Design review of a minibinder against a WXG100 family type VII secretion target

The target, a WXG100 family protein from Planctomycetota, or possibly one domain of it: MHFQMDVTPAVSPPAAAPAAVPDPNAETNALLRQLLEVQREHLAYMRAVHDANARWRAFVARWQEEFPELAASCREAVPLLERSYGALIAELGEYLRQQGAGALDNDFSLQEFLDRFGMRLAQLGTILNLVAPLAEAAGSQGEAS

The starting 64-residue binder: SEREREIRFLLMQFNHHFNQFLREIKRLRRNGGSREELKEVAEEMARPAEKFVEKFEEIEREES

The two are predicted to dock like this:
Amino acid sequence: MHFQMDVTPAVSPPAAAPAAVPDPNAETNALLRQLLEVQREHLAYMRAVHDANARWRAFVARWQEEFPELAASCREAVPLLERSYGALIAELGEYLRQQGAGALDNDFSLQEFLDRFGMRLAQLGTILNLVAPLAEAAGSQGEAS
Amino acid sequence: SEREREIRFLLMQFNHHFNQFLREIKRLRRNGGSREELKEVAEEMARPAEKFVEKFEEIEREES
């Protein structure tokens, strides 16, 4: 005597499968439920990405309001950093063409090469990776409301 | 922008070559690599550097 008092709100559809009989459709339904769970996980991931992007845009907007001259400086700096990086890469290519193995075949030449190019390339790369997204986000925020 | 994505992609490709170059130099010096092998490695790095410059200058011309 232990029926619930009948007022089960919405029990029909999932439990109504009168497949008391084991059948191939039960396996299909199990696979479909697994697929739905994967899709729910994918949607949650996409929502997380969307929310992170929204927070980033809000940060950029607030940053531009509080420091408008800094935002403008970042936008102006990107092409200068890009040209400096390109010039350094051009120097590297010319140096390797001129020196050949001589740049690399002893500790003094190798250390000079690493000091001249390795450190500077790493520094410019680090700076540009920091500044370019801010400059791009600031420009996009200012234009594409 | 498309320009900035293109330059970033070029820089990423260049840095991949530069990191490979540094690893190969370290390997050759550790293993007693010949002067001819070091010359080949230098030339193999000079090509990507020159290619980067060509593509970068092309992008700069299109902006002018």
């Amino acid at each position: 005597m232990h029926f619930q008092m009948d007022v089960t709100p919405a029990v029909s559809p999932p439990a109504a499968a009168p497949a008391a009989v084991p059948d191939p459709n039960a396996e299909t339904n199990a696979l479909l439920r697994q697929l739905l769970e994967v899709q729910r996980e994918h949607l949650a991931y996409m929502r997380a990405v969307h929310d992170a992007n929204a927070r980033w845009r809000a940060f950029v907007a607030r940053w531009q309001e509080e420091f408008p001259e800094l935002a403008a400086s970042c936008r102006e700096a990107v092409p200068l950093l890009e040209r400096s990086y390109g010039a350094l890469i051009a120097e590297l290519g010319e140096y390797l063409r001129q020196q050949g193995a001589g740049a690399l075949d002893n500790d003094f030449s190798l250390q000079e090469f690493l000091d001249r190019f390795g450190m500077r390339l790493a520094q410019l790369g680090t700076i540009l990776n920091l500044v370019a997204p801010l400059a791009e986000a600031a420009g996009s925020q200012g234009e594409a409301s | 922008s498309e320009r900035e994505r293109e330059i970033r992609f070029l820089l990423m490709q260049f840095n991949h070559h530069f990191n490979q170059f540094l690893r190969e130099i370290k390997r050759l010096r550790r293993n007693g690599g010949s002067r001819e092998e070091l010359k080949e490695v230098a030339e193999e790095m000079a090509r990507p550097a020159e290619k980067f410059v060509e593509k970068f200058e092309e992008i700069e011309r299109e902006e002018s």

The site was mostly helical, with a hydrophobic stretch including target Y85, I89, L92, L96, L104, F113 and L121, and charges at E82, R83, R97, D105, D107 and E136. The binder laid two helices against it. Below, residues numbered up to 64 are the binder's, and higher numbers are the target's. All structures and outcomes were computed, not measured.

Round 1 made F21L and E60D in the starting design, the initial baseline, and was predicted to weaken binding greatly. F21 in the first helix had rested on target L104 and F113, and E60 in the second had formed a salt bridge with R83. Both side chains became shorter, but the variant could not be placed reliably, leaving the cause uncertain.

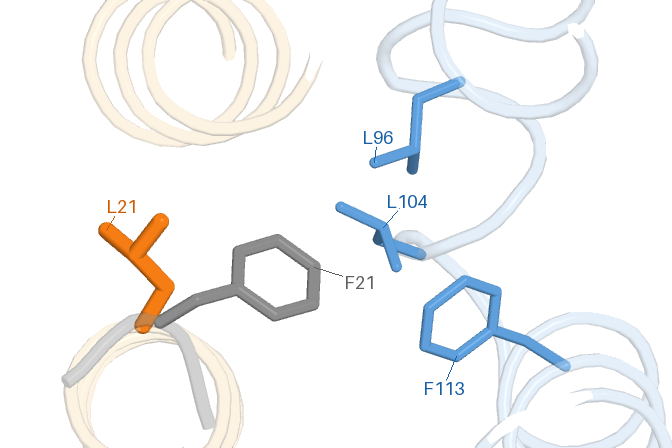
F21L overlaid on the earlier pose, with the old side chain gray, the new one orange, and target L96, L104 and F113 blue. Dashes in these pictures mark polar contacts in a single prediction; the text counts only contacts that most of the models share.

In round 2, L11F with E43D was predicted to be harmless. The larger F11 kept target Y85 and also reached E82 and L128, while D43 formed a salt bridge with R97, which E43 had only grazed. The added contacts brought no evident gain, so the baseline stayed.

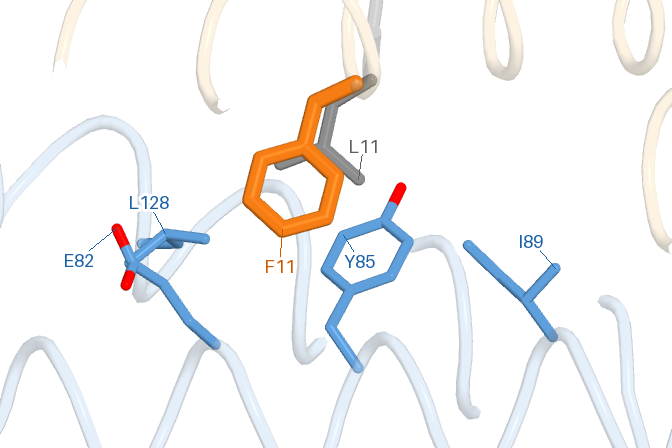
L11F beside target E82, Y85, I89 and L128.

Round 3, carrying L11I and F18L, was expected to be a much weaker binder. I11 still met target Y85. F18 had spanned target L92, F113, G118 and L121, whereas leucine reached only L121, and binder A46 also left R97. Poorer coverage of this hydrophobic patch was the likelier cause.

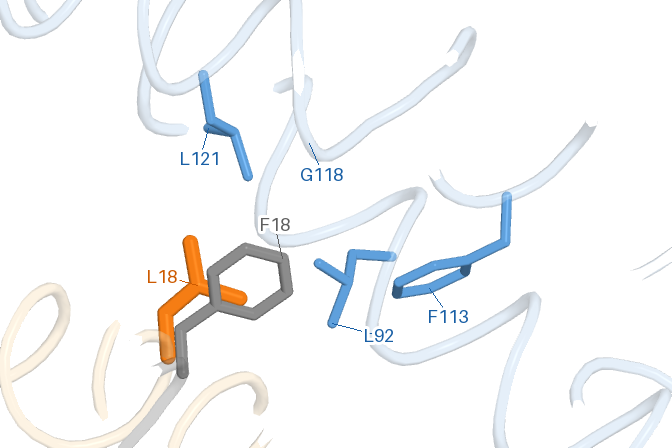
F18L among target L92, F113, G118 and L121.

Round 4 combined A42L and M45Y and was predicted to diminish binding sharply. These second-helix residues had lain against target G100 and L96, respectively. Bulkier side chains may have crowded that close approach, although there was no dependable model of the complex to show it.

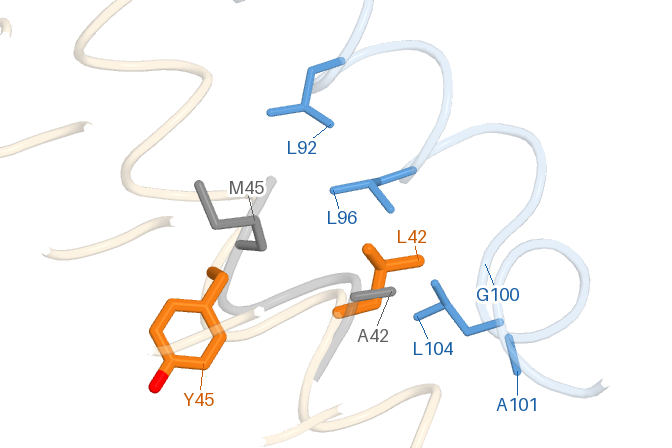
A42L and M45Y overlaid on the earlier pose, near target L92, L96, G100, A101 and L104.

With R35E and E50M, round 5 was predicted to bind far more weakly. R35 had formed a salt bridge with target D105, and E50 with R97. Reversing one charge and removing the other presumably cost both pairings, but the variant's placement was too uncertain to confirm this.

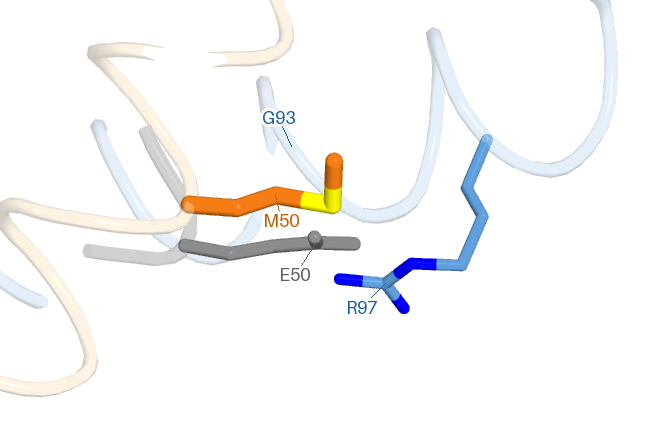
E50M near target G93 and R97.

Round 6 introduced N15Q and P48K, which were predicted to strengthen binding. N15 had scarcely reached target Y85; glutamine, one methylene longer, lay against it and formed a hydrogen bond. Position 48 had no consistent target contact either way, though replacing proline may have steadied the second helix. Binder F14 lost its contact with L121. Either substitution could explain the gain, and both entered the baseline.

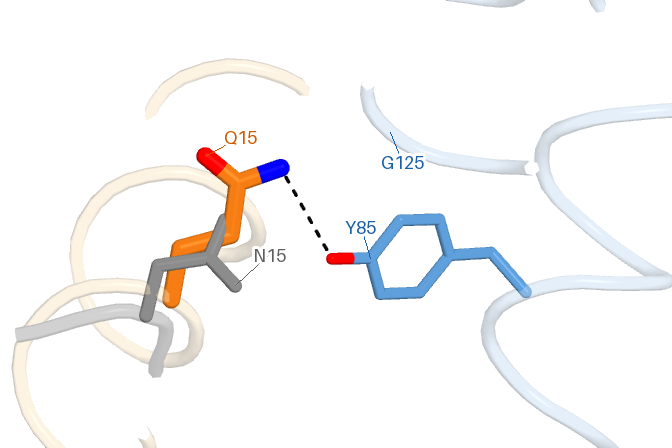
N15Q near target Y85 and G125.

In round 7, F18I and E43N were predicted to be very harmful. Like leucine, I18 retained only target L121, and N43 lost the faint contact with R97. Binder F14, A42 and A46 each lost a partner too, suggesting that removing the ring disturbed the seating of both helices.

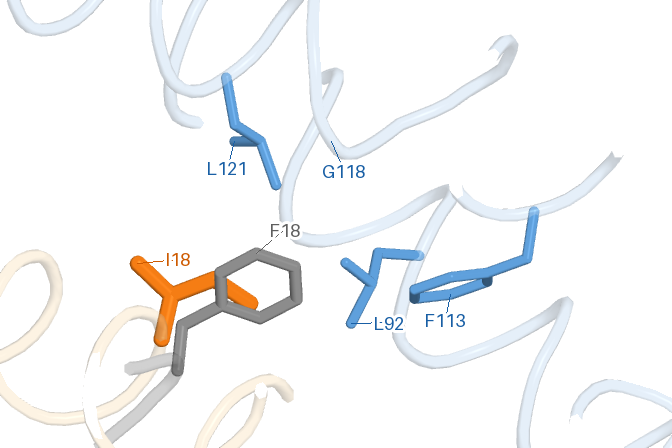
F18I among target L92, F113, G118 and L121.

Round 8 paired F21M with R29G and was expected to give a far weaker binder. In this baseline F21 covered target L96, L104 and F113. R29 hydrogen-bonded to the L104 backbone, lay along N106 and L110, and formed a salt bridge with D107. Glycine has no side chain for that work, but without a reliable pose the two substitutions could not be disentangled.

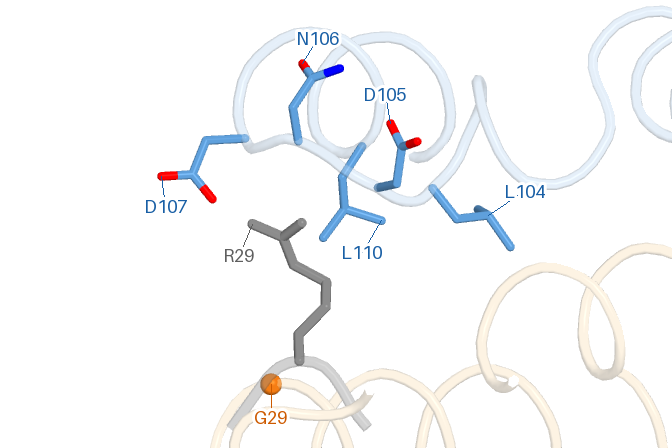
R29G beside target L104, D105, N106, D107 and L110.

F14W and A42Y, in round 9, were predicted to weaken binding severely. W14 kept target I89 and L92 and added Y85, while Y42 met L104 instead of G100. Binder A46 gained L96, but F21 lost L96 and L104, and F18 lost F113. The added bulk probably displaced these phenylalanines from their partners.

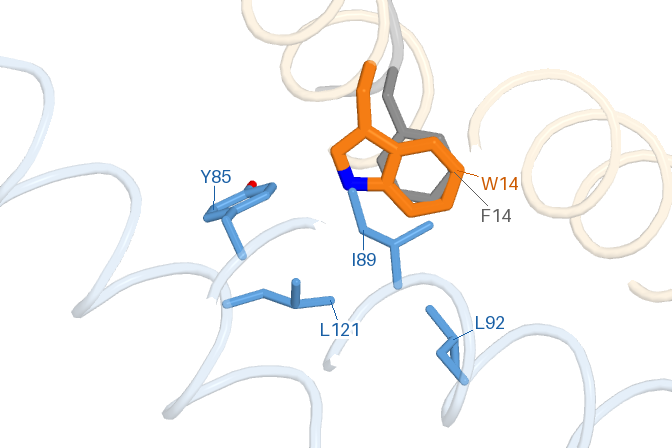
F14W near target Y85, I89, L92 and L121.

Round 10 tried F18S with R47Q and was predicted to bind much more weakly. The small, polar S18 kept none of the ring's contacts, and binder A42 left target G100. Q47 removed a positive charge near target R97, and R29 gained a hydrogen bond to the D105 backbone, but these apparently could not offset the uncovered hydrophobic patch.

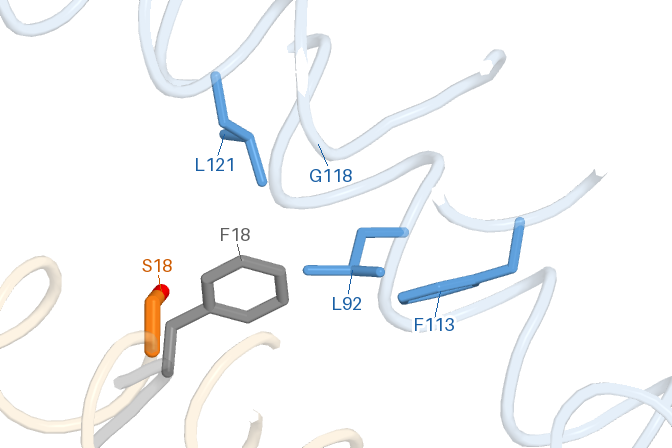
F18S with target L92, F113, G118 and L121.

In round 11, L22V and A49P were predicted to diminish binding. Marginal contacts became closer, V22 with target L114 and P49 with I89 and G93, and R29 gained a hydrogen bond to the D105 backbone. However, R29 lost L110, L38 lost L104 and A42 lost G100. Proline may have distorted the second helix.

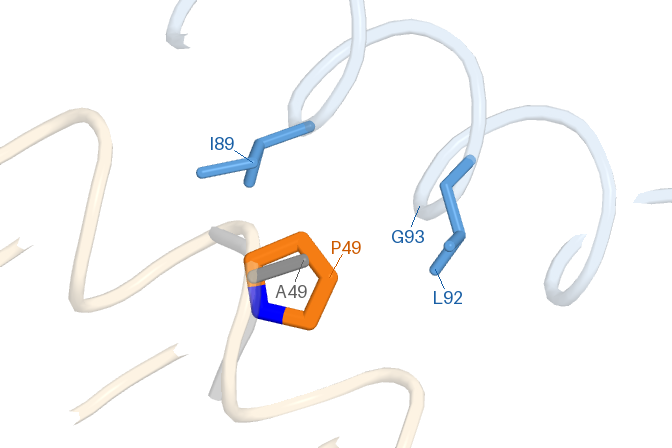
A49P near target I89, L92 and G93.

Round 12, with R8M and F18M, was expected to be a weaker binder. M8 exchanged a salt bridge to target E136 for contact with N129. M18 held L92 and F113 but not G118 or L121, and binder F14, R29 and A46 each lost a contact. Flexible methionine may have partly replaced the ring, which would fit a smaller predicted loss than in the earlier F18 variants.

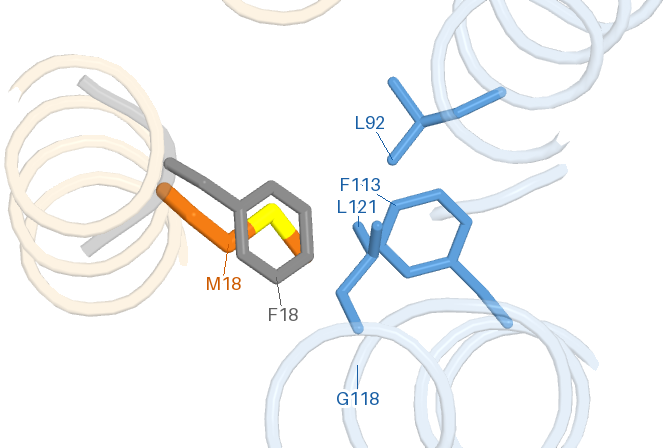
F18M among target L92, F113, G118 and L121.

Round 13 made F14P and E60K, with binding predicted to stay about the same. P14 kept target I89 and traded L92 for Y85, while K60 formed its salt bridge with E82 in place of R83. Binder F52 and F56 gained contacts with Y85 and G86, but Q15 lost its hydrogen bond and E4 approached the like-charged E136. Gains and losses may have cancelled, and neither substitution was kept.

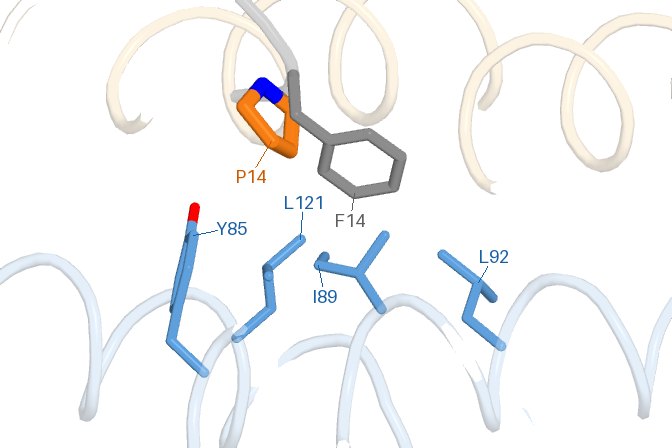
F14P near target Y85, I89, L92 and L121.

In round 14, A42L with E43Q was predicted to be strongly harmful. L42 touched target A103 and L104 instead of G100, and Q43 made no lasting contact. Q15 lost its hydrogen bond, and F21 lost L96 and L104, as it had alongside Y42. The repetition suggested that a large residue at 42 competes with F21 for room.

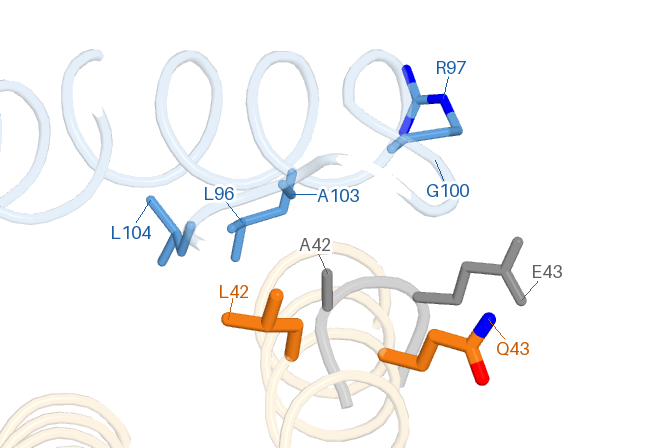
A42L and E43Q near target L96, R97, G100, A103 and L104.

Round 15 brought E4H and K39Q, which were predicted to boost binding. E4 had lacked a stable partner, whereas H4 lay against target V78 and E82 and hydrogen-bonded to E82. K39 had only brushed A101; Q39 hydrogen-bonded to its backbone and touched G100. Binder R5 gained a salt bridge with E136, while F14 lost L92. Both new hydrogen bonds plausibly helped, and the pair joined the baseline.

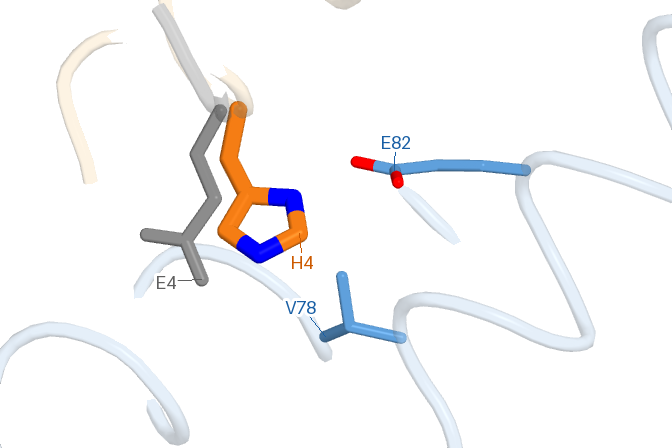
E4H beside target V78 and E82.

R8L and F18H, in round 16, were predicted to weaken binding greatly. L8 kept target A132 and added L128 but gave up the E136 salt bridge. H18 retained F113 and L121 without L92 or G118, and H4 no longer packed against E82. A smaller, more polar ring seemed a poor match for the patch, though the lost charge may also have mattered.

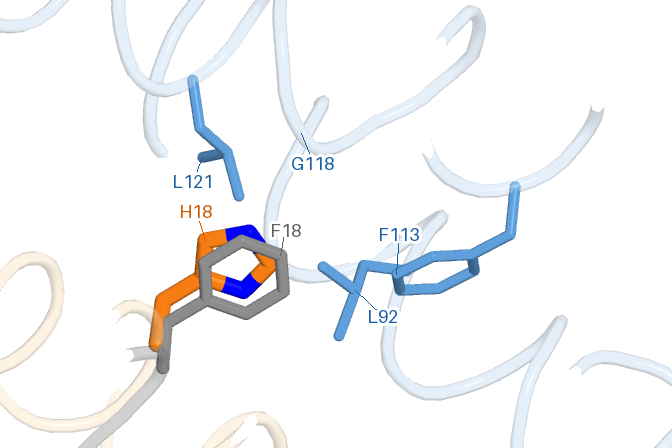
F18H among target L92, F113, G118 and L121.

Round 17 combined L11F with Q13E and was predicted to leave binding essentially unchanged. F11 again added target E82 and L128 to Y85, but H4 lost its packing against V78 and E82, perhaps an even trade. Position 13 had no regular partner before or after. The baseline was retained.

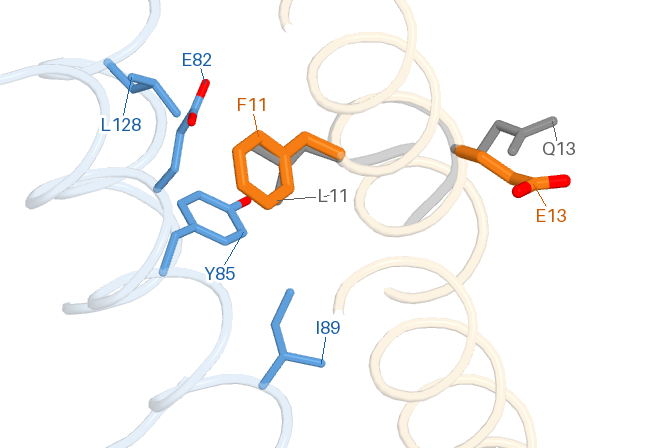
L11F and Q13E with target E82, Y85, I89 and L128.

The best design, from round 15, carried E4H, N15Q, K39Q and P48K and was predicted to bind more tightly than the start, with a confidently modelled interface: SERHREIRFLLMQFQHHFNQFLREIKRLRRNGGSREELQEVAEEMARKAEKFVEKFEEIEREES

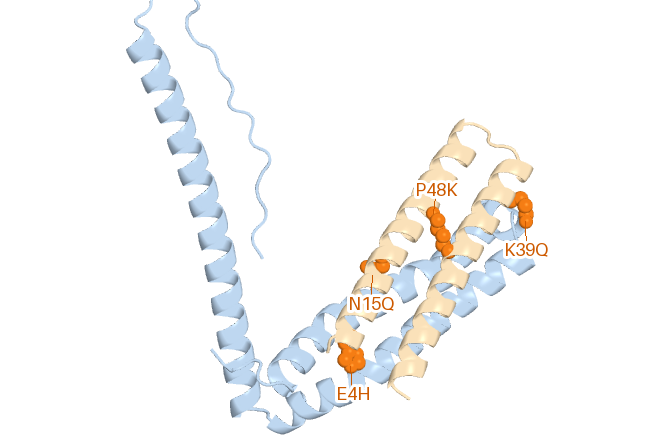
The final complex, with the target pale blue, the binder pale orange and the substituted side chains as orange spheres.

The predictions favor a hydrophobic center with polar contacts around it, although substitutions always came in pairs, so each position's role is an inference. The clearest preference is for phenylalanine at binder position 18, covering target L92, F113, G118 and L121; variants with leucine, isoleucine, serine, methionine or histidine there were all predicted to bind more weakly. They also favor a small residue at 42 against target G100, leaving room for F21 on L96, L104 and F113. With less certainty, they support keeping that F21 ring and the salt bridges from R29, R35 and E50 to target D107, D105 and R97.

Around this center, the predictions favor side chains that can reach a hydrogen-bond partner: histidine at 4 for target E82, glutamine at 15 for Y85, and glutamine at 39 for the A101 backbone. Phenylalanine at 11, and proline at 14 together with lysine at 60, appear tolerated without benefit. The changes to avoid are shrinking F18, adding bulk at 42, removing paired charges with no new partner available and, possibly, placing proline at 49.